Student: A phenylalanine sits in a loop near the N terminus of this target, a NUMOD4 domain-containing protein from Bacillus, and a helical minibinder of 64 residues is modelled against it.

The target sequence: MTNELFELWMPVKGYEGLYEVSDLGRIKRLERYVINEYGNEEILEERILNQYNGEYKTVSLYRDGKQDWISVHRIVAQAFIDNPHGKPCVNHRDLDKRNNDVRNLEWVTHKENTLHWMQARSSKIIAS

The starting binder: SRERLERGLDEIKEAARQVVRELGAPEELAEYFDSLLEKRAESGSIKQARRLLAAFVRRVLEQQ

How do they meet?

Tutor: That residue is the target's Phe6, and binder helices 2 and 3 both lean on it. The site continues across the target's Leu8, Met10 and Phe80, with charged Asp23, Asp82, Arg93 and Arg103 nearby. All structures and binding effects here are computed, not measured.

Student: What does mutating the binder with L36Q+R58H do to its affinity?

Tutor: It lowers predicted affinity. The binder's Leu36 rests against target Leu8, while its Arg58 only grazes target Trp9. This candidate cannot be placed reliably. Making a hydrophobic contact polar may be the cost, but neither mutation is tested alone.

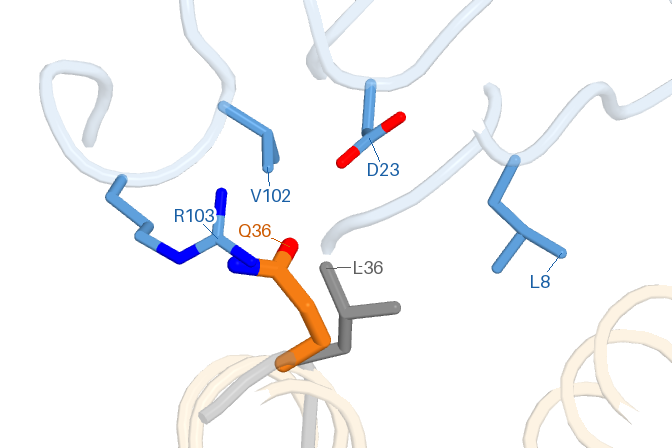
L36Q near target Leu8, Asp23 and Arg103, with the old side chain gray, the new one orange and target residues blue. Each close-up shows one of several predicted models, with close polar atoms joined by dashes; some don't hold up in repeat predictions, and the text doesn't count them.

Student: How does L36D+R59E change affinity?

Tutor: It probably lowers it, the model says, so the starting design stays. Besides Leu36, the binder gives up Arg59, which touches target Phe6 and hydrogen-bonds to the backbone of target Glu7. No dependable pose emerges, though two new carboxylates may sit poorly beside hydrophobic and acidic groups.

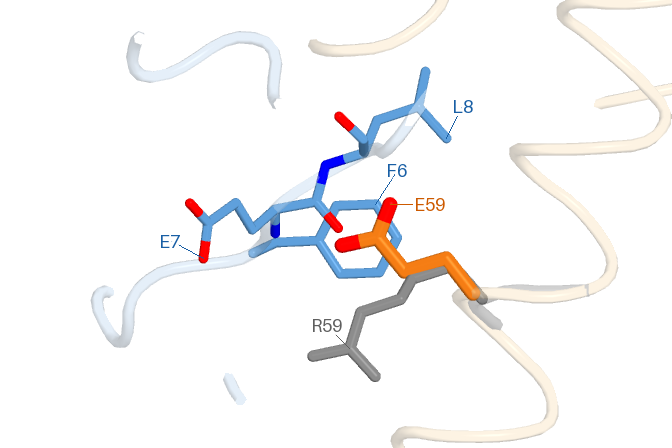
R59E beside target Phe6, Glu7 and Leu8.

Student: Which way does K39V shift affinity?

Tutor: Upward, by prediction. Lys39 on binder helix 2 holds a positive charge close to target Arg93. Valine removes that charge and packs against target Arg103, while binder Leu36 gains contact with target Asp23 and Arg103. Less repulsion and closer packing plausibly both help. This becomes the best design so far.

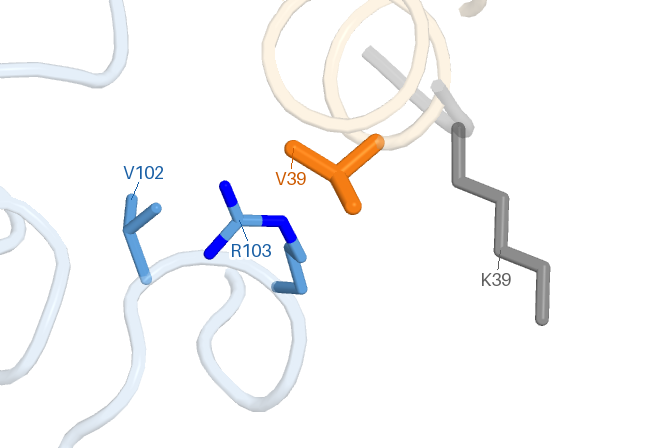
K39V with target Val102 and Arg103.

Student: On that background, does A55I+F56V tighten or loosen the modelled complex?

Tutor: It loosens it greatly, leaving no trustworthy pose. On binder helix 3, Ala55 meets target Leu8 and Phe56 meets target Phe6. Isoleucine could crowd the first contact and valine fall short of the second, and both are beta-branched, which helices tend to dislike.

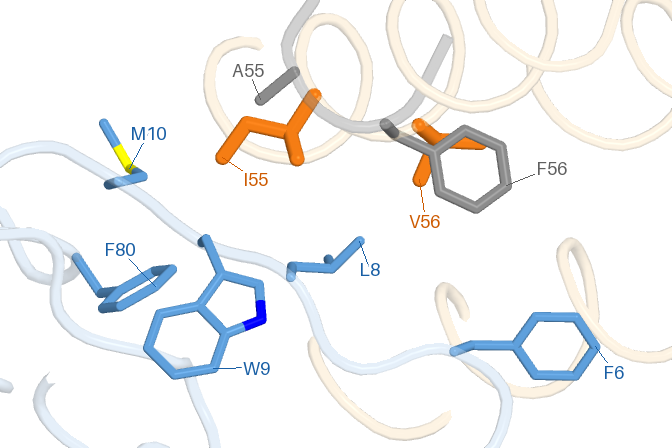
A55I+F56V facing target Phe6, Leu8, Trp9 and Met10.

Student: Before I put L36Y on an order sheet, does it hurt binding?

Tutor: Yes, predicted binding suffers. Tyrosine keeps the contacts with target Leu8 and Asp23 and trades Arg103 for Val102. However, binder Tyr32 stops packing against target Asp23, and binder Ser35 loses its hydrogen bond to target Arg103. The larger ring seems to disturb its neighbours, outweighing new bonds from binder Arg58.

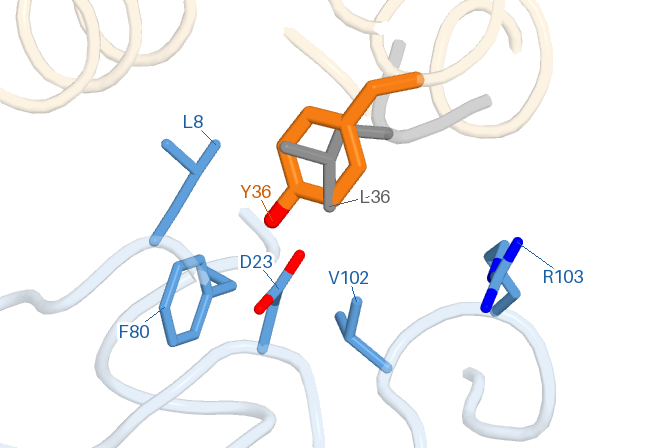
L36Y among target Leu8, Asp23, Val102 and Arg103.

Student: What does Y32F+F56R do to affinity?

Tutor: It lowers computed affinity sharply. Binder Tyr32 hydrogen-bonds to the target's Asp23 and Phe6 backbone, and phenylalanine lacks its hydroxyl. Arginine puts a charge where binder Phe56 lies against target Phe6. Either could matter, and the candidate's placement is too uncertain to say more.

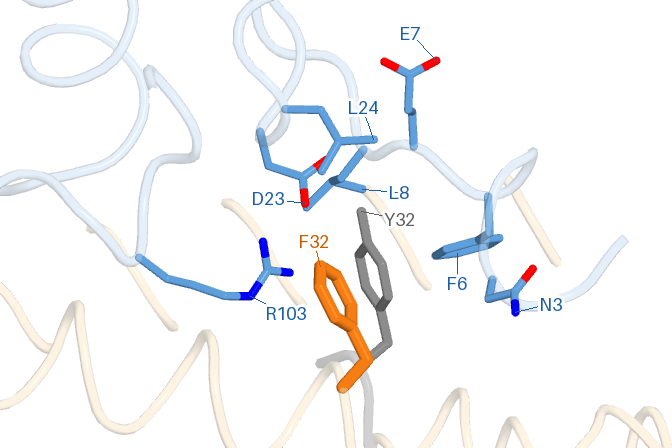
Y32F near target Phe6, Asp23 and Arg103.

Student: How does R59P change affinity?

Tutor: It probably lowers it a great deal, and the model finds no convincing pose. Binder Arg59 touches target Phe6 and bonds to the target backbone at Leu5 and Glu7. Proline cannot make those bonds and, lacking an amide hydrogen, likely distorts helix 3 too.

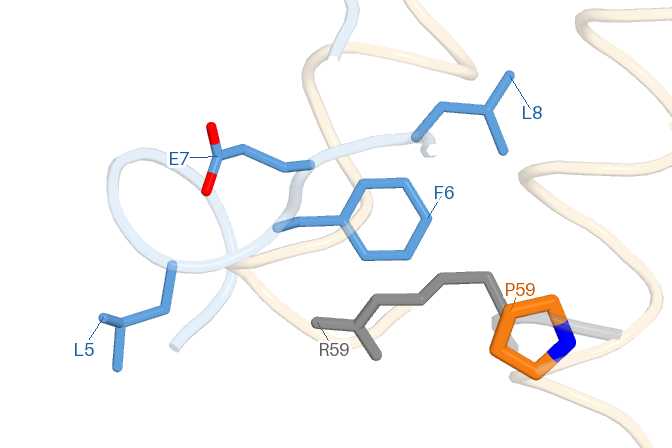
R59P alongside target Leu5, Phe6 and Glu7.

Student: Can you predict the direction for R51V?

Tutor: Neither direction; expected affinity is about the same. In the best design so far, Arg51 only brushes target Met10, and valine does likewise, so little seems to be at stake. The arginine stays.

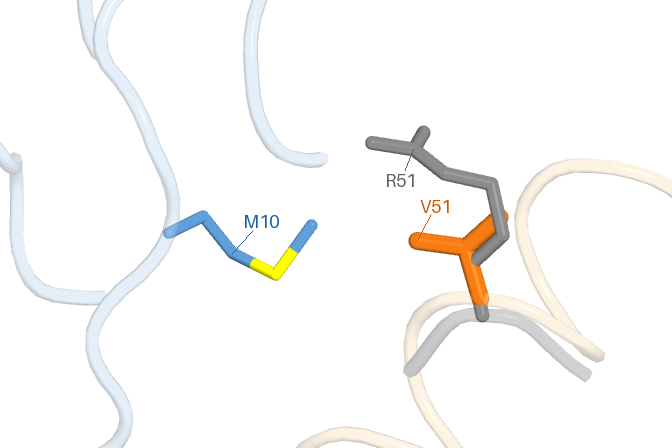
R51V next to target Met10.

Student: In the model, does S45V tighten or loosen the complex?

Tutor: It loosens it. Ser45, in the loop between binder helices 2 and 3, hydrogen-bonds to target Asp82 through both backbone and side chain. The candidate has no reliable pose, but a small hydroxyl presumably suits that carboxylate better than a branched hydrocarbon does.

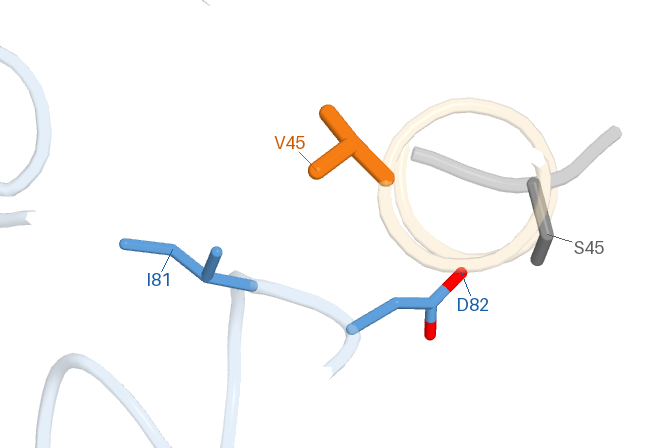
S45V beside target Ile81 and Asp82.

Student: Would Y32H+R40Q hurt binding?

Tutor: No, it is predicted to help greatly. Binder His32 still packs against target Phe6 and Asp23 and bonds to Asp23. It gives up the bond to the Phe6 backbone, but adds contact with target Glu7 and hydrogen bonds to target Arg103. Binder Gln40 bonds to the backbone of target Phe80 just as arginine does, and binder Glu42 gains a salt bridge to target Arg93.

A compact ring that both donates and accepts hydrogen bonds may suit the target's aspartate and arginine, although the credit belongs to the pair of mutations. Both join K39V in the best design so far.

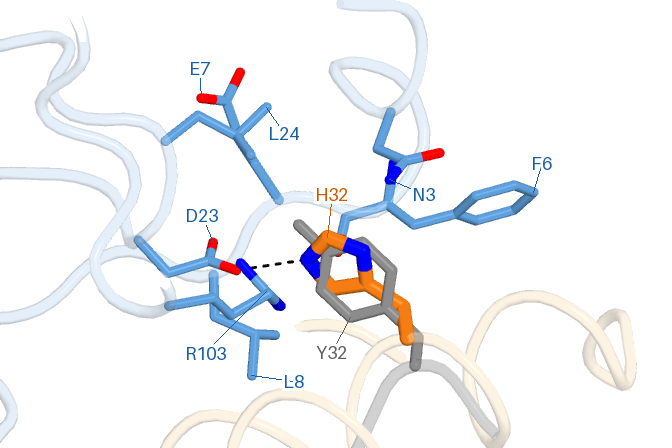
Y32H among target Phe6, Glu7, Asp23 and Arg103.

Student: What does Q48S+L52P do to affinity?

Tutor: It lowers predicted affinity steeply. Binder Leu52 nestles against target Met10 and Phe80, whereas proline hardly reaches Phe80 and may bend helix 3. Serine at 48 stays by target Asp82 but loses glutamine's contacts with target Ala79 and Phe80. Together they appear to uncover the hydrophobic patch.

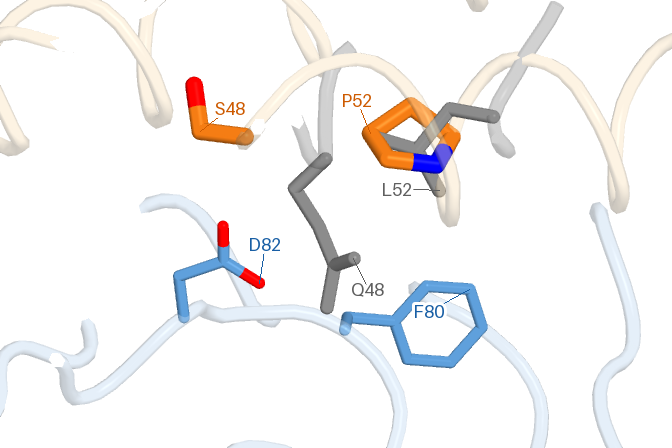
Q48S+L52P with target Phe80 and Asp82.

Student: How does E42Y change affinity?

Tutor: It probably lowers it, and the computed drop is large. The salt bridge to target Arg93 disappears, and tyrosine merely skims that residue. Binder His32, Leu36 and Val39 each lose a contact too, suggesting that the charge pair helps seat all of helix 2.

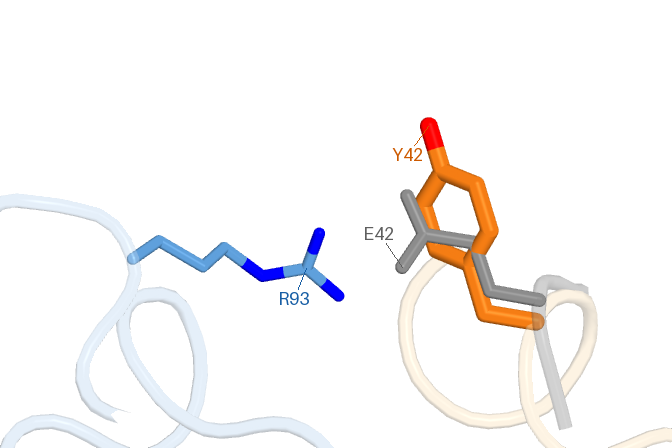
E42Y opposite target Arg93.

Student: Which way does S35D+V39M move affinity?

Tutor: Far downward in the model. Binder Ser35 packs against and hydrogen-bonds to target Arg103, which aspartate scarcely contacts despite its complementary charge. Methionine keeps valine's partners, but the binder shifts and its His32 loses the bonds to Arg103. Space may be tight here, though either mutation could be responsible.

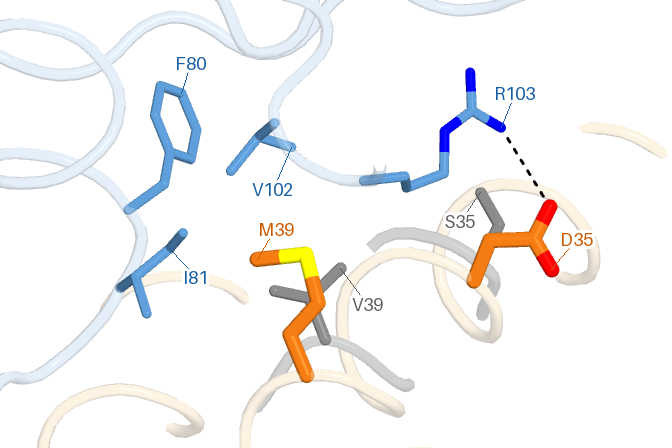
S35D+V39M near target Ile81, Val102 and Arg103.

Student: Does Q48L+R59Q tighten or loosen the modelled complex?

Tutor: It tightens it. Binder Leu48 gives up a hydrogen bond to the backbone of target Ala79 but lies across the target's Phe80, Ile81 and Asp82. Binder Gln59 touches target Trp9 and bonds to its backbone, replacing arginine's bond to target Leu5. The binder's Val60 and Gln63 also settle onto target Phe6. Broader packing at both ends of helix 3 may explain the gain, and both mutations carry forward.

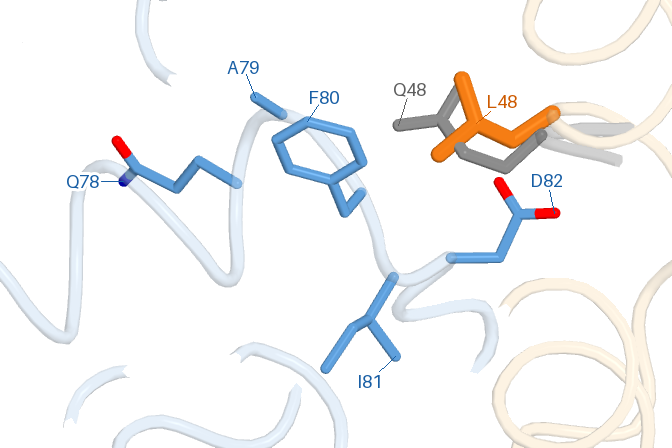
Q48L against target Ala79, Phe80, Ile81 and Asp82.

Student: If I order Q59E on top of that, does binding suffer?

Tutor: No, it is essentially neutral by prediction. Glutamate leaves target Trp9 for Phe6, while binder Arg58 takes over the bond to the Trp9 backbone, which may compensate. So the position tolerates an acid here, hinting that L36D is the more costly half of L36D+R59E. The binder keeps Gln59.

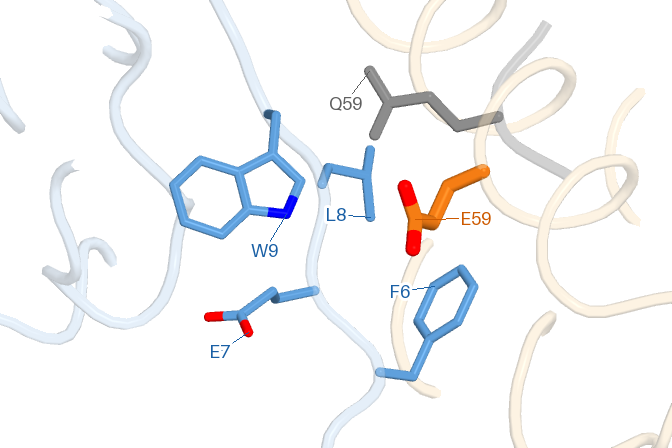
Q59E beside target Phe6 and Trp9.

Student: What does L48M+A55S do to affinity?

Tutor: Nothing meaningful; predicted affinity holds steady. Methionine covers leucine's partners plus target Ala79, so it seems an equivalent hydrophobic filler. Serine at 55 adds a hydrogen bond to the backbone of target Trp9, perhaps only repaying the cost of shedding water. Neither is kept.

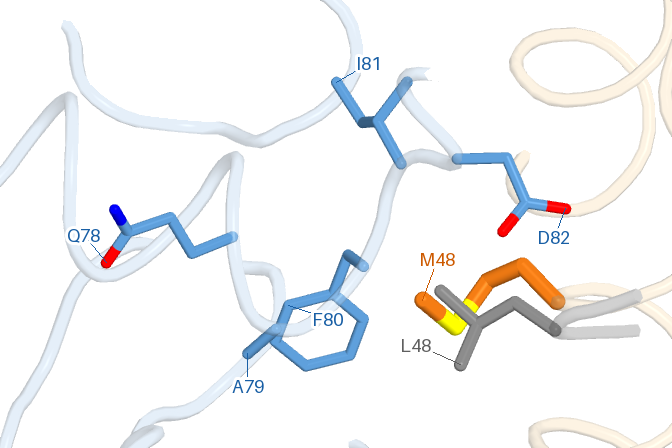
L48M with target Ala79, Phe80, Ile81 and Asp82.

Student: How does L36E+Q63M change affinity?

Tutor: It probably lowers it severely, and no credible pose is computed. Binder Leu36 now rests on target Phe80, and binder Gln63 on target Phe6. Burying a charge at 36 is the likelier problem, in line with the other replacements there, but Q63M may contribute.

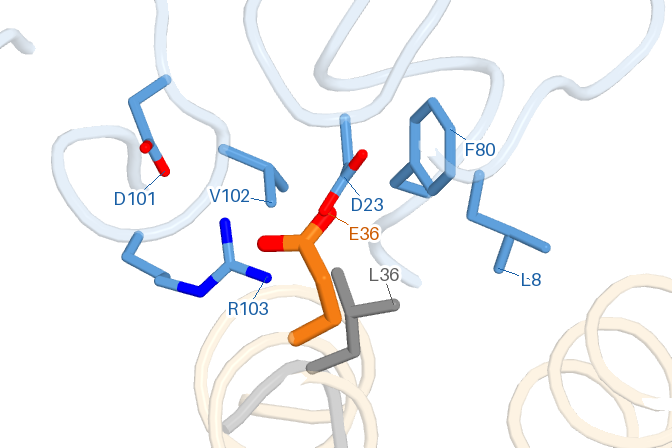
L36E among target Leu8, Asp23 and Phe80.

Student: In which direction does Q40R+S45N shift affinity?

Tutor: Downward, according to the model. Arginine loses the bond from binder Gln40 to the backbone of target Phe80, and asparagine barely meets target Asp82, where serine hydrogen-bonds. The salt bridge from binder Glu42 goes too. Arginine makes that Phe80 bond in an earlier design, so the loop change may be what upsets the fit, though this pair cannot establish that.

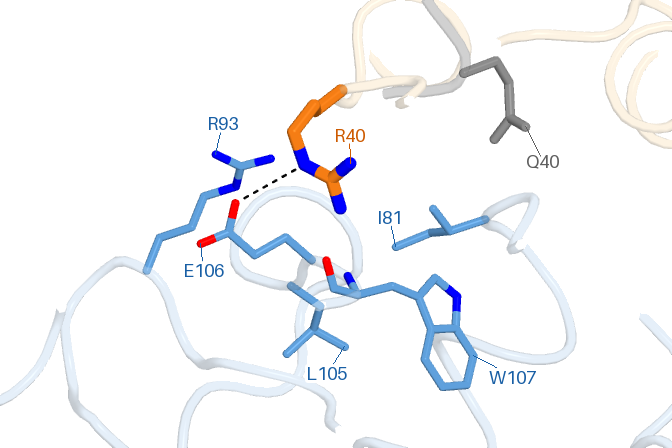
Q40R near target Ile81 and Arg93.

Student: Which candidate is best overall?

Tutor: The one carrying Y32H+K39V+R40Q+Q48L+R59Q. It is predicted to bind far better than the starting design, with a confidently modelled interface.

Its sequence: SRERLERGLDEIKEAARQVVRELGAPEELAEHFDSLLEVQAESGSIKLARRLLAAFVRQVLEQQ

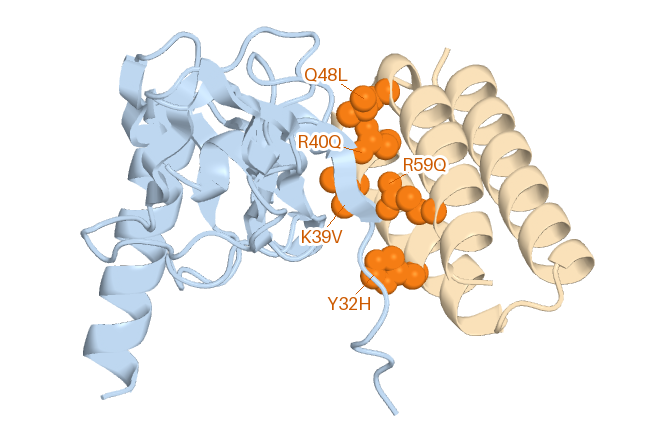
The whole complex, with the target pale blue, the binder pale orange and side chains that differ from the start as orange spheres.

Student: So what does this target want from a binder?

Tutor: The predictions favor a hydrophobic centre, with binder Leu36 and Leu52 over target Phe80, Leu52 also reaching target Met10, and leucine or methionine at 48. Target Phe6 is covered by the binder's Leu29, His32, Phe56, Val60 and Gln63.

Around that centre they favor closely fitted partners. On the binder, that means histidine at 32 for target Asp23 and Arg103, serine at 35 and a compact, uncharged valine at 39 for Arg103, glutamine at 40 for the Phe80 backbone, glutamate at 42 for Arg93, and serine at 45 for Asp82. Single mutations support the choices at 36, 39, 42 and 45, while the others rest on paired mutations or contacts alone. Binder positions 51 and 59 allow some variety.

The predictions disfavor proline in helix 3, a positive charge at 39 near target Arg93, polar or bulky replacements at 36, larger residues at 45, and probably losing the aromatic ring at 56.